Mutations in an antibody Fv directed at an actinomycete helix-turn-helix protein

The surface covered by the starting Fv lay mainly along the helices of its target, a DNA-binding helix-turn-helix protein from Actinomycetes. It was rich in glutamate and arginine, with small polar and hydrophobic side chains among them. All structures and binding outcomes described here were computed rather than measured.

Target sequence: MSDTSEFEDRSSDWKTGTWPQKLWREAVGETIREARTERGDRLTDVAERAGVSTQYLSEIERGLKDPSSEVLHAVSGALDLTTREVTRRSSELIECATARLEVFLAA

Starting Fv: VH: EVQLQQSGADLVKPGASVKLSCTASGFTSSIRYLHWVKQRPEQGLEWIGRILPQVGKTKYDPKFQGKATITTDTSSNTAYLQLSSLTSEDTAVYYCASTGSFFFEIFEYWGQGTSVTVSS VL: DIQMTQSPASLSASVGETVTITCRASGNIIGSLAWYQQKQGKSPQLLVYSASRLADGVPSRFSGSGSGTQYSLKINSLQPEDFGSYYCQHDLDPPYTFGGGTKLEIK

Predicted starting complex, target first:
Amino acid sequence: MSDTSEFEDRSSDWKTGTWPQKLWREAVGETIREARTERGDRLTDVAERAGVSTQYLSEIERGLKDPSSEVLHAVSGALDLTTREVTRRSSELIECATARLEVFLAA
Amino acid sequence: EVQLQQSGADLVKPGASVKLSCTASGFTSSIRYLHWVKQRPEQGLEWIGRILPQVGKTKYDPKFQGKATITTDTSSNTAYLQLSSLTSEDTAVYYCASTGSFFFEIFEYWGQGTSVTVSS
Amino acid sequence: DIQMTQSPASLSASVGETVTITCRASGNIIGSLAWYQQKQGKSPQLLVYSASRLADGVPSRFSGSGSGTQYSLKINSLQPEDFGSYYCQHDLDPPYTFGGGTKLEIK
């Protein structure tokens, strides 16, 4: 946290707020898990379609492993998503800690 | 840290509906999903469902489909659980619980519970 | 849907003893398991997540273990404040079902 004035109490507004420090792999994992569970897909079925072990996919979803670009592409495809869309959603999770989503999307 | 404050106890008649509330305060930006859990006397915990407050998307245990409706009011950081067509089986304590952004199915924060009694 | 079977349903032990509570899943949950403690009249509290990771502030006398379908919570050197009920829950795929609970009585 580099400037406490940017984190004035916005906590009562569910639309915006401050977000704990989050690693990229954690945001990617949360995006993948959210996409999978909202579709109603079982972890075992997505892992099979993506060509990864169930243990590895579980670790990816929990933010414990960094997927390679090839694995991320395969998992995204297994969820009927592009890598671009997975990246976009993951970026939004990191940016949710600020009221300035445009700063994050400019990347 | 997050605090979840639930509405007070309700005594209701069979066939009626009830709407319970759960208001979040503190560091609420860390809340990704909000869950509802049922606990009947002498029975364990039952997961009812969850909502993603920013979007309004819900997921329910099939056992509660048609019984429970989860909604939010983002302007007040409040989630609601509506229970319809109440019967004695709905007499329970209802908890709201939230997950942090890293482990979004782990119930790190719990409300104090709301007792619902369906009688007569 | 995955069902969780927890045993024993109740347990009586003296202060200073070591106890183990078990939880069996109807299918492989890949370590996606949490343990909660509920003291009488209070809300549940998270003890263990991801099968073996202690939540912040939880005493080291608690430990979780297991893989596949079999998981355990061990409490070393029981203290009076450990009285209450214990629940496991999986978080692999919705619905996120709980075990039936274990009531731990001290004495």

Binder residues carry the prefix H: (heavy chain) or L: (light chain), and target residues have no prefix. Numbering is sequential along each chain and follows no antibody scheme. Each step was made on, and compared with, the template, meaning the best design up to that point.

In step 1, L:Y96Q in CDR-L3 made the Fv inferior to the template in predicted binding. L:Tyr96 had only grazed Thr37, yet the glutamine variant could not be placed reliably on the target. So slight a contact hardly explained the loss, and the ring may instead have supported the neighbouring loops where the variable domains meet. Tyrosine was retained.

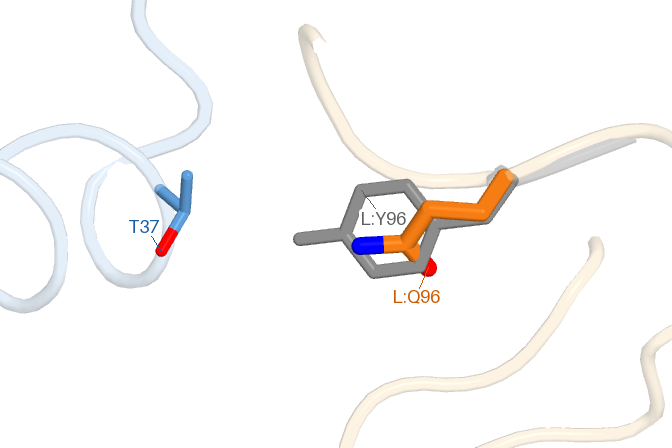
L:Y96Q near Thr37, with the variant overlaid on the template's pose and the old side chain in gray, the new one in orange and target residues in blue. These views use one predicted model apiece and draw its polar contacts as dashes; the text goes by what most predictions agree on, which may be fewer bonds.

With H:S101V/L:I30Y in step 2, computed binding came out stronger than for the template. In CDR-H3, H:Ser101 had lacked a steady partner, whereas valine rested against the nonpolar side chains of Leu93 and Cys96. In CDR-L1, L:Tyr30 kept the isoleucine's contacts with Thr54 and Gln55, extended to Leu43 and Ser58, and formed backbone hydrogen bonds to Ser58 and Arg62. The Fv shifted, bringing H:Phe27 against Val103, H:Ser30 against Arg100 and H:Tyr33 against Glu38, while the H:Arg32 salt bridge to Glu30 and the L:Ser32 hydrogen bond to Arg62 were lost. Broader packing probably outweighed these losses, although neither mutation could be credited separately. Both were carried forward.

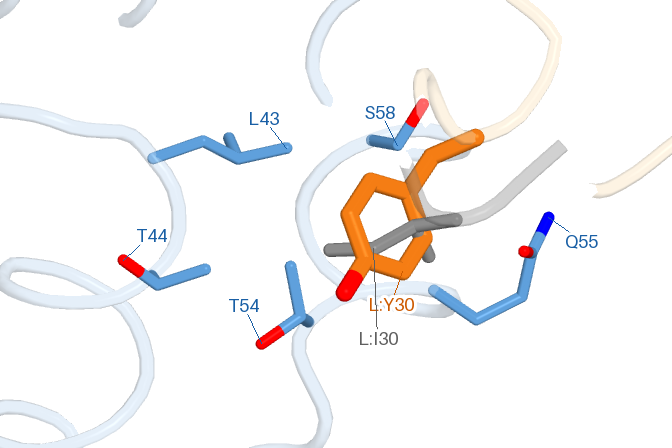
L:I30Y with Leu43, Thr44, Thr54, Gln55 and Ser58.

The prediction for step 3, H:R32Y in CDR-H1, was that binding fell sharply. H:Arg32 had formed a salt bridge with Glu34, and with tyrosine no dependable binding orientation emerged. A neutral ring cannot replace that charge pairing, which suggested that the arginine helped anchor the heavy chain. The mutation was discarded.

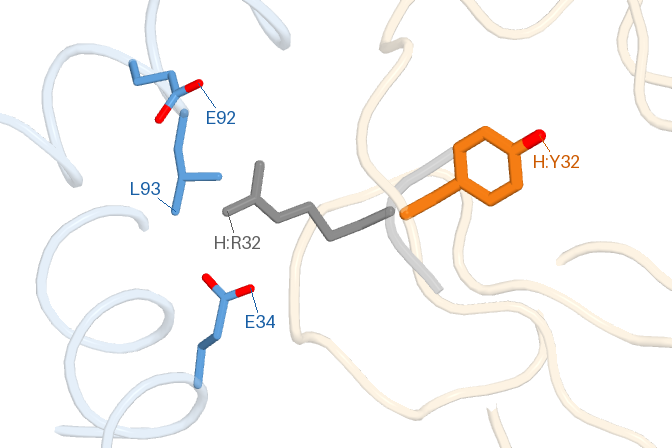
H:R32Y overlaid on the template's pose, with Glu34, Glu92 and Leu93.

In step 4, H:K57N/L:S32Y gave a binder predicted to be superior to the template. In CDR-H2, H:Asn57 preserved the lysine's hydrogen bond to the Glu38 backbone but gave up its salt bridge to that residue. In CDR-L1, L:Ser32 had scarcely reached Arg33, Ser58 and Arg62; tyrosine lay against these and Leu43 and hydrogen-bonded to Glu61. Such a site plausibly suited a ring that could pack along arginine side chains while offering its hydroxyl to a carboxylate. As the Fv moved, L:Ser50 gained a hydrogen bond to Arg62, H:Ser30 left Arg100, and H:Tyr33 lost its hydrogen bonds to Glu34 and Glu38. The mutations were not tested apart, and both entered the template.

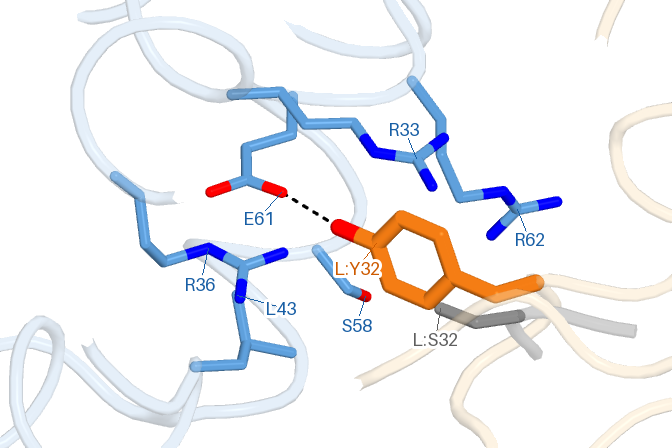
L:S32Y with Arg33, Arg36, Leu43, Ser58, Glu61 and Arg62.

With H:F104H/L:Y30T in step 5, modelled binding was weaker than for the template. H:Phe104 in CDR-H3 had packed against Glu26 and Arg62, whereas histidine only brushed these and Glu30. L:Thr30 still touched Leu43 and made a backbone hydrogen bond to Ser58, but lacked the tyrosine's contacts with Thr54, Gln55 and Arg62. Elsewhere, L:Tyr32 parted from Leu43 and H:Arg50 gained a salt bridge with Glu38. The smaller side chains probably covered the surface less well, though either or both could have been responsible. Neither was kept.

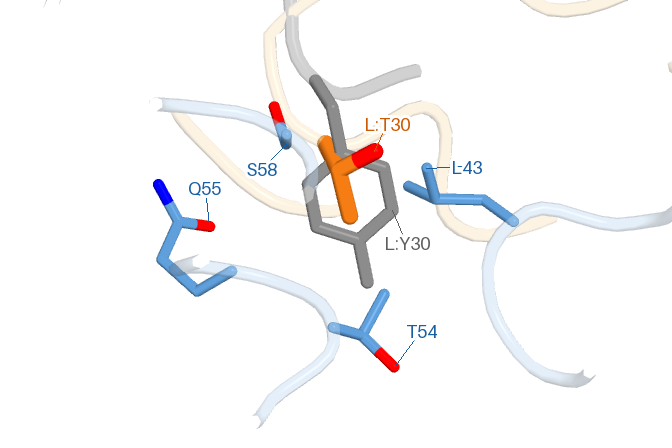
L:Y30T with Leu43, Thr54, Gln55 and Ser58.

For step 6, H:Q54R in CDR-H2, predicted binding went up. H:Gln54 had made no persistent contact, while the longer, positively charged arginine formed a salt bridge with Glu38, the likely source of the gain. In CDR-L3, L:Leu92 also gained a backbone hydrogen bond to Arg36, and L:Asp93 a hydrogen bond to the Leu43 backbone. This variant became the template.

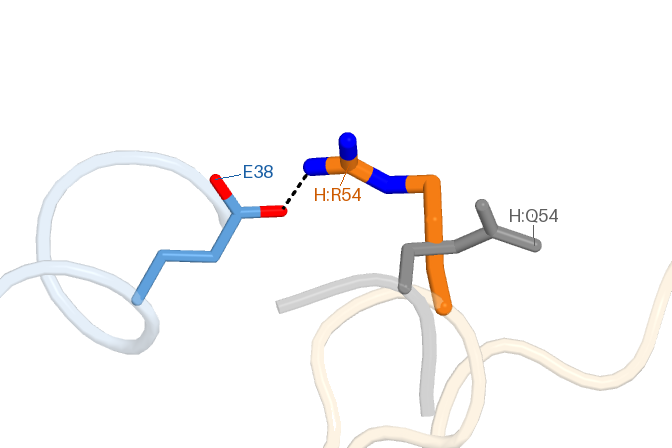
H:Q54R with Glu38.

In step 7, H:P53V in CDR-H2 left the Fv on par with the template in expected binding. Neither proline nor valine engaged the target steadily. The packing of H:Arg32 on Glu34 and of H:Phe102 on Glu30 disappeared, as did the H:Asn57 hydrogen bond to Glu38, without evident cost. The template was unchanged.

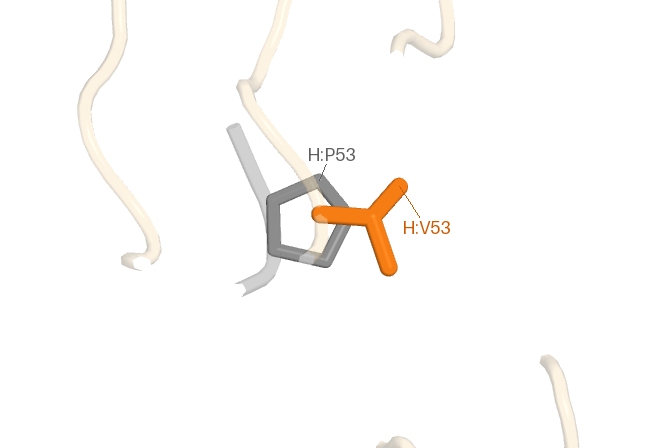
H:P53V, with no target residue close enough to be drawn.

With H:F102L/L:G31N in step 8, computed binding came out about equal to that of the template. H:Phe102 in CDR-H3 had lain across Leu23, Glu26, Ala27 and Glu30, whereas leucine merely skimmed Arg100. In CDR-L1, L:Gly31 had been in marginal contact with Arg62; asparagine packed against it and hydrogen-bonded to Gln55. The Fv repositioned, and H:Phe103 met Glu26. This step alone could not distinguish offsetting effects from two neutral mutations, and the pair was not adopted.

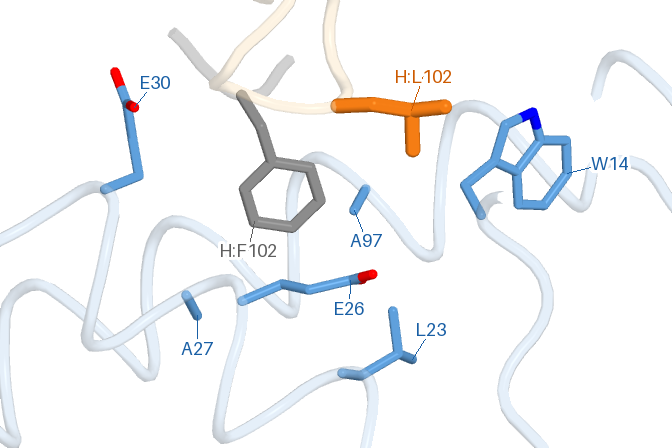
H:F102L in the double mutant, with Trp14, Leu23, Glu26, Ala27, Glu30 and Ala97.

The prediction for step 9, H:F102L alone, was that binding stayed flat. In a shifted pose, leucine retained only Glu26 from the phenylalanine's partners. The ring's wider footprint therefore seemed to add little net benefit. Phenylalanine remained in the template.

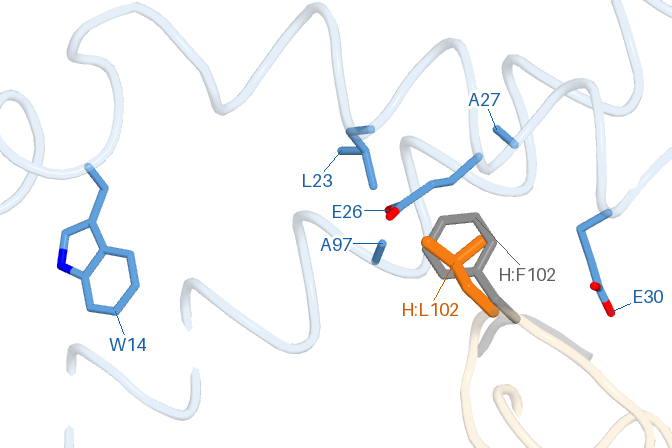
H:F102L alone, with Trp14, Leu23, Glu26, Ala27, Glu30 and Ala97.

In step 10, L:L92V in CDR-L3 yielded a binder predicted to match the template. Like leucine, valine touched Leu43 and made a backbone hydrogen bond to Arg36, and H:Phe104 picked up a contact with Arg62. The shorter hydrophobic side chain apparently served equally well, but it was not carried forward.

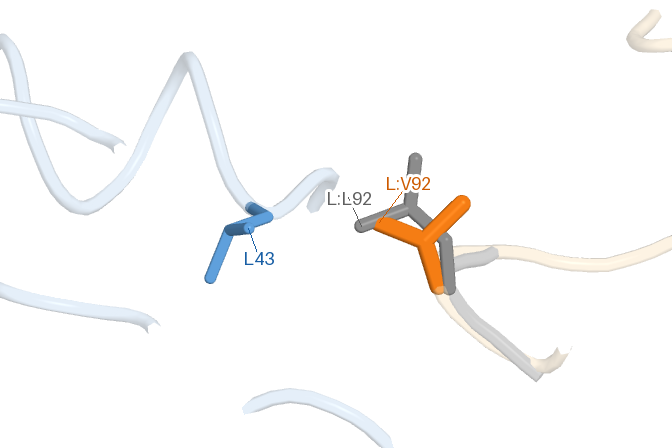
L:L92V with Leu43.

With H:E108Q/L:D93E in step 11, modelled binding was about the same as for the template. Neutralizing H:Glu108 in CDR-H3 removed its salt bridge with Arg100 and left the glutamine without a stable partner. In CDR-L3, L:Glu93 reproduced the aspartate's salt bridge with Arg36, packing against Arg42 and hydrogen bond to the Leu43 backbone. The H:Asn57 hydrogen bond to Glu38 was lost. The missing charge may have been tolerated because H:Glu105 also paired with Arg100 in the template. Neither mutation was retained.

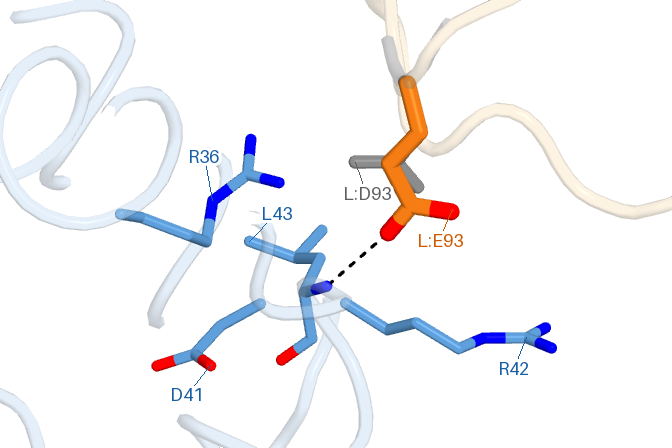
L:D93E with Arg36, Asp41, Arg42 and Leu43.

For step 12, L:G31N alone, predicted binding was flat. Asparagine again replaced the glycine's glancing contact with packing on Arg62 and a hydrogen bond to Gln55, and the Fv shifted. A surface hydrogen bond competes with water, which may explain the lack of gain. Together with step 9, this indicated that each mutation of step 8 was roughly neutral. Glycine was kept.

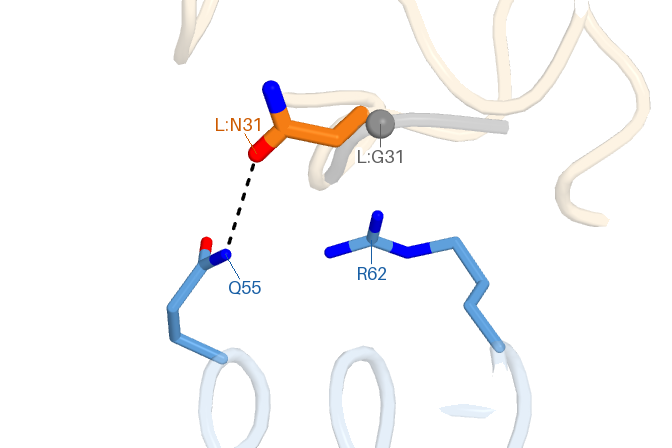
L:G31N with Gln55 and Arg62.

In step 13, L:L92A left the Fv level with the template in computed binding. Alanine no longer reached Leu43 but preserved the backbone hydrogen bond to Arg36. Since leucine, valine and alanine fared alike, any contribution from this position probably came through the main chain. The template stayed as it was.

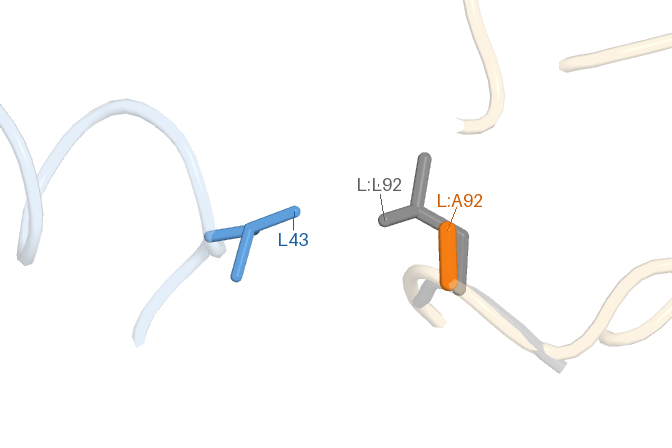
L:L92A with Leu43.

With H:F102N in step 14, expected binding came out close to that of the template. The ring's contacts along the helix from Leu23 to Glu30 dwindled to a faint touch on Glu30. The Fv settled differently, with H:Arg50 hydrogen-bonded to the Thr37 backbone, H:Phe103 against Glu34 and H:Phe104 against Glu30. It lost the packing of H:Arg32 on Glu34 and the hydrogen bonds from H:Asn57 to Glu38 and from H:Tyr109 to Arg100. As with leucine, repositioning may have compensated for the missing ring. The mutation was not adopted.

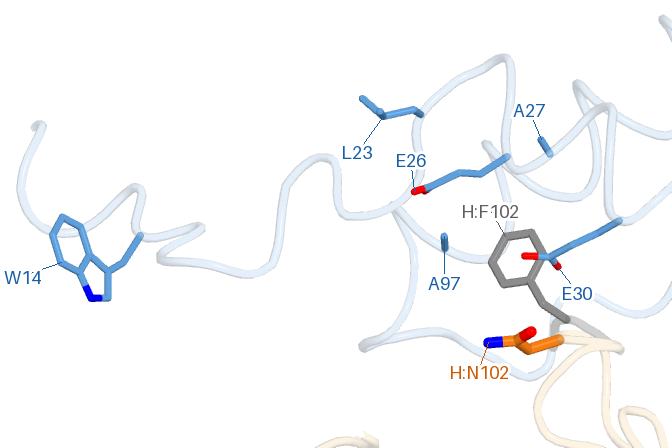
H:F102N with Trp14, Leu23, Glu26, Ala27, Glu30 and Ala97.

The prediction for step 15, H:F103E/L:Y30L, was that binding went down. H:Phe103 in CDR-H3 had rested on Arg33 and made a backbone hydrogen bond to Glu30, whereas glutamate only approached Glu30, whose like charge may have repelled it. H:Phe102 also lost contact with Glu30. L:Leu30 packed against Thr54, Gln55 and Ser58 and kept the backbone hydrogen bond to Arg62, but lost the one to Ser58 and the contact with Leu43. The decline could not be assigned to either mutation alone, and both were dropped.

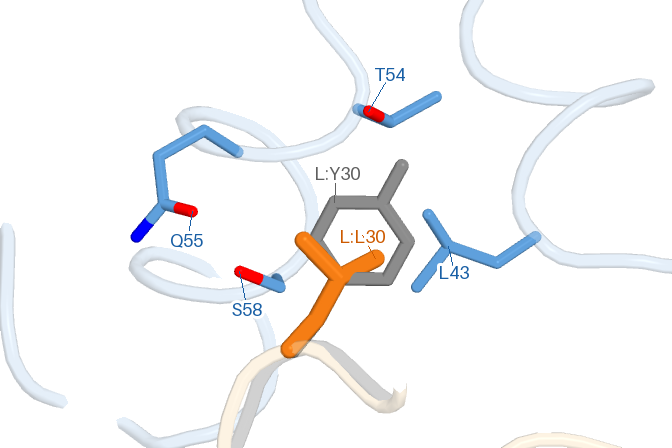
L:Y30L with Leu43, Thr54, Gln55 and Ser58.

The best design overall was the template from step 6, carrying H:Q54R/H:K57N/H:S101V/L:I30Y/L:S32Y. It was predicted to bind far better than the starting Fv, and its interface was modelled with confidence.

Final Fv: VH: EVQLQQSGADLVKPGASVKLSCTASGFTSSIRYLHWVKQRPEQGLEWIGRILPRVGNTKYDPKFQGKATITTDTSSNTAYLQLSSLTSEDTAVYYCASTGVFFFEIFEYWGQGTSVTVSS VL: DIQMTQSPASLSASVGETVTITCRASGNIYGYLAWYQQKQGKSPQLLVYSASRLADGVPSRFSGSGSGTQYSLKINSLQPEDFGSYYCQHDLDPPYTFGGGTKLEIK

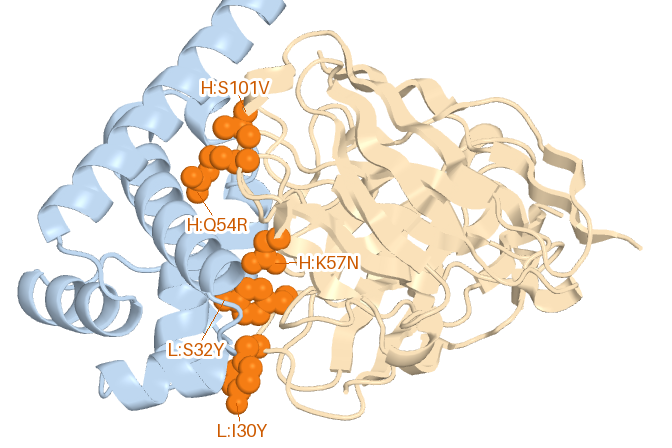
The whole final complex, with the target in pale blue, the binder in pale orange and side chains that differ from the start as orange spheres.

The predictions favored positive side chains opposite the target's Glu34 and Glu38, supplied by H:Arg32 and H:Arg54, each supported by a single-mutation comparison. Acidic residues faced the target's arginines: L:Asp91 at Arg33, aspartate or glutamate at L:93 beside Arg36, and H:Glu105 and H:Glu108 at Arg100, though H:Glu108 appeared dispensable. On the evidence of paired mutations only, they also favored tyrosines at L:30 and L:32 over Leu43 and the helix from Thr54 to Arg62, phenylalanines at H:103 and H:104 against Arg33 and Glu26, and a small hydrophobic residue at H:101, which ended beside Ala97. Positions H:53, H:102, L:31 and L:92 tolerated the substitutions tried, without predicted gain. The changes to avoid, according to the predictions, were removing the charge at H:32, exchanging the ring at L:96 for glutamine, and giving up L:Tyr30 together with a polar or acidic replacement of H:Phe103 or H:Phe104.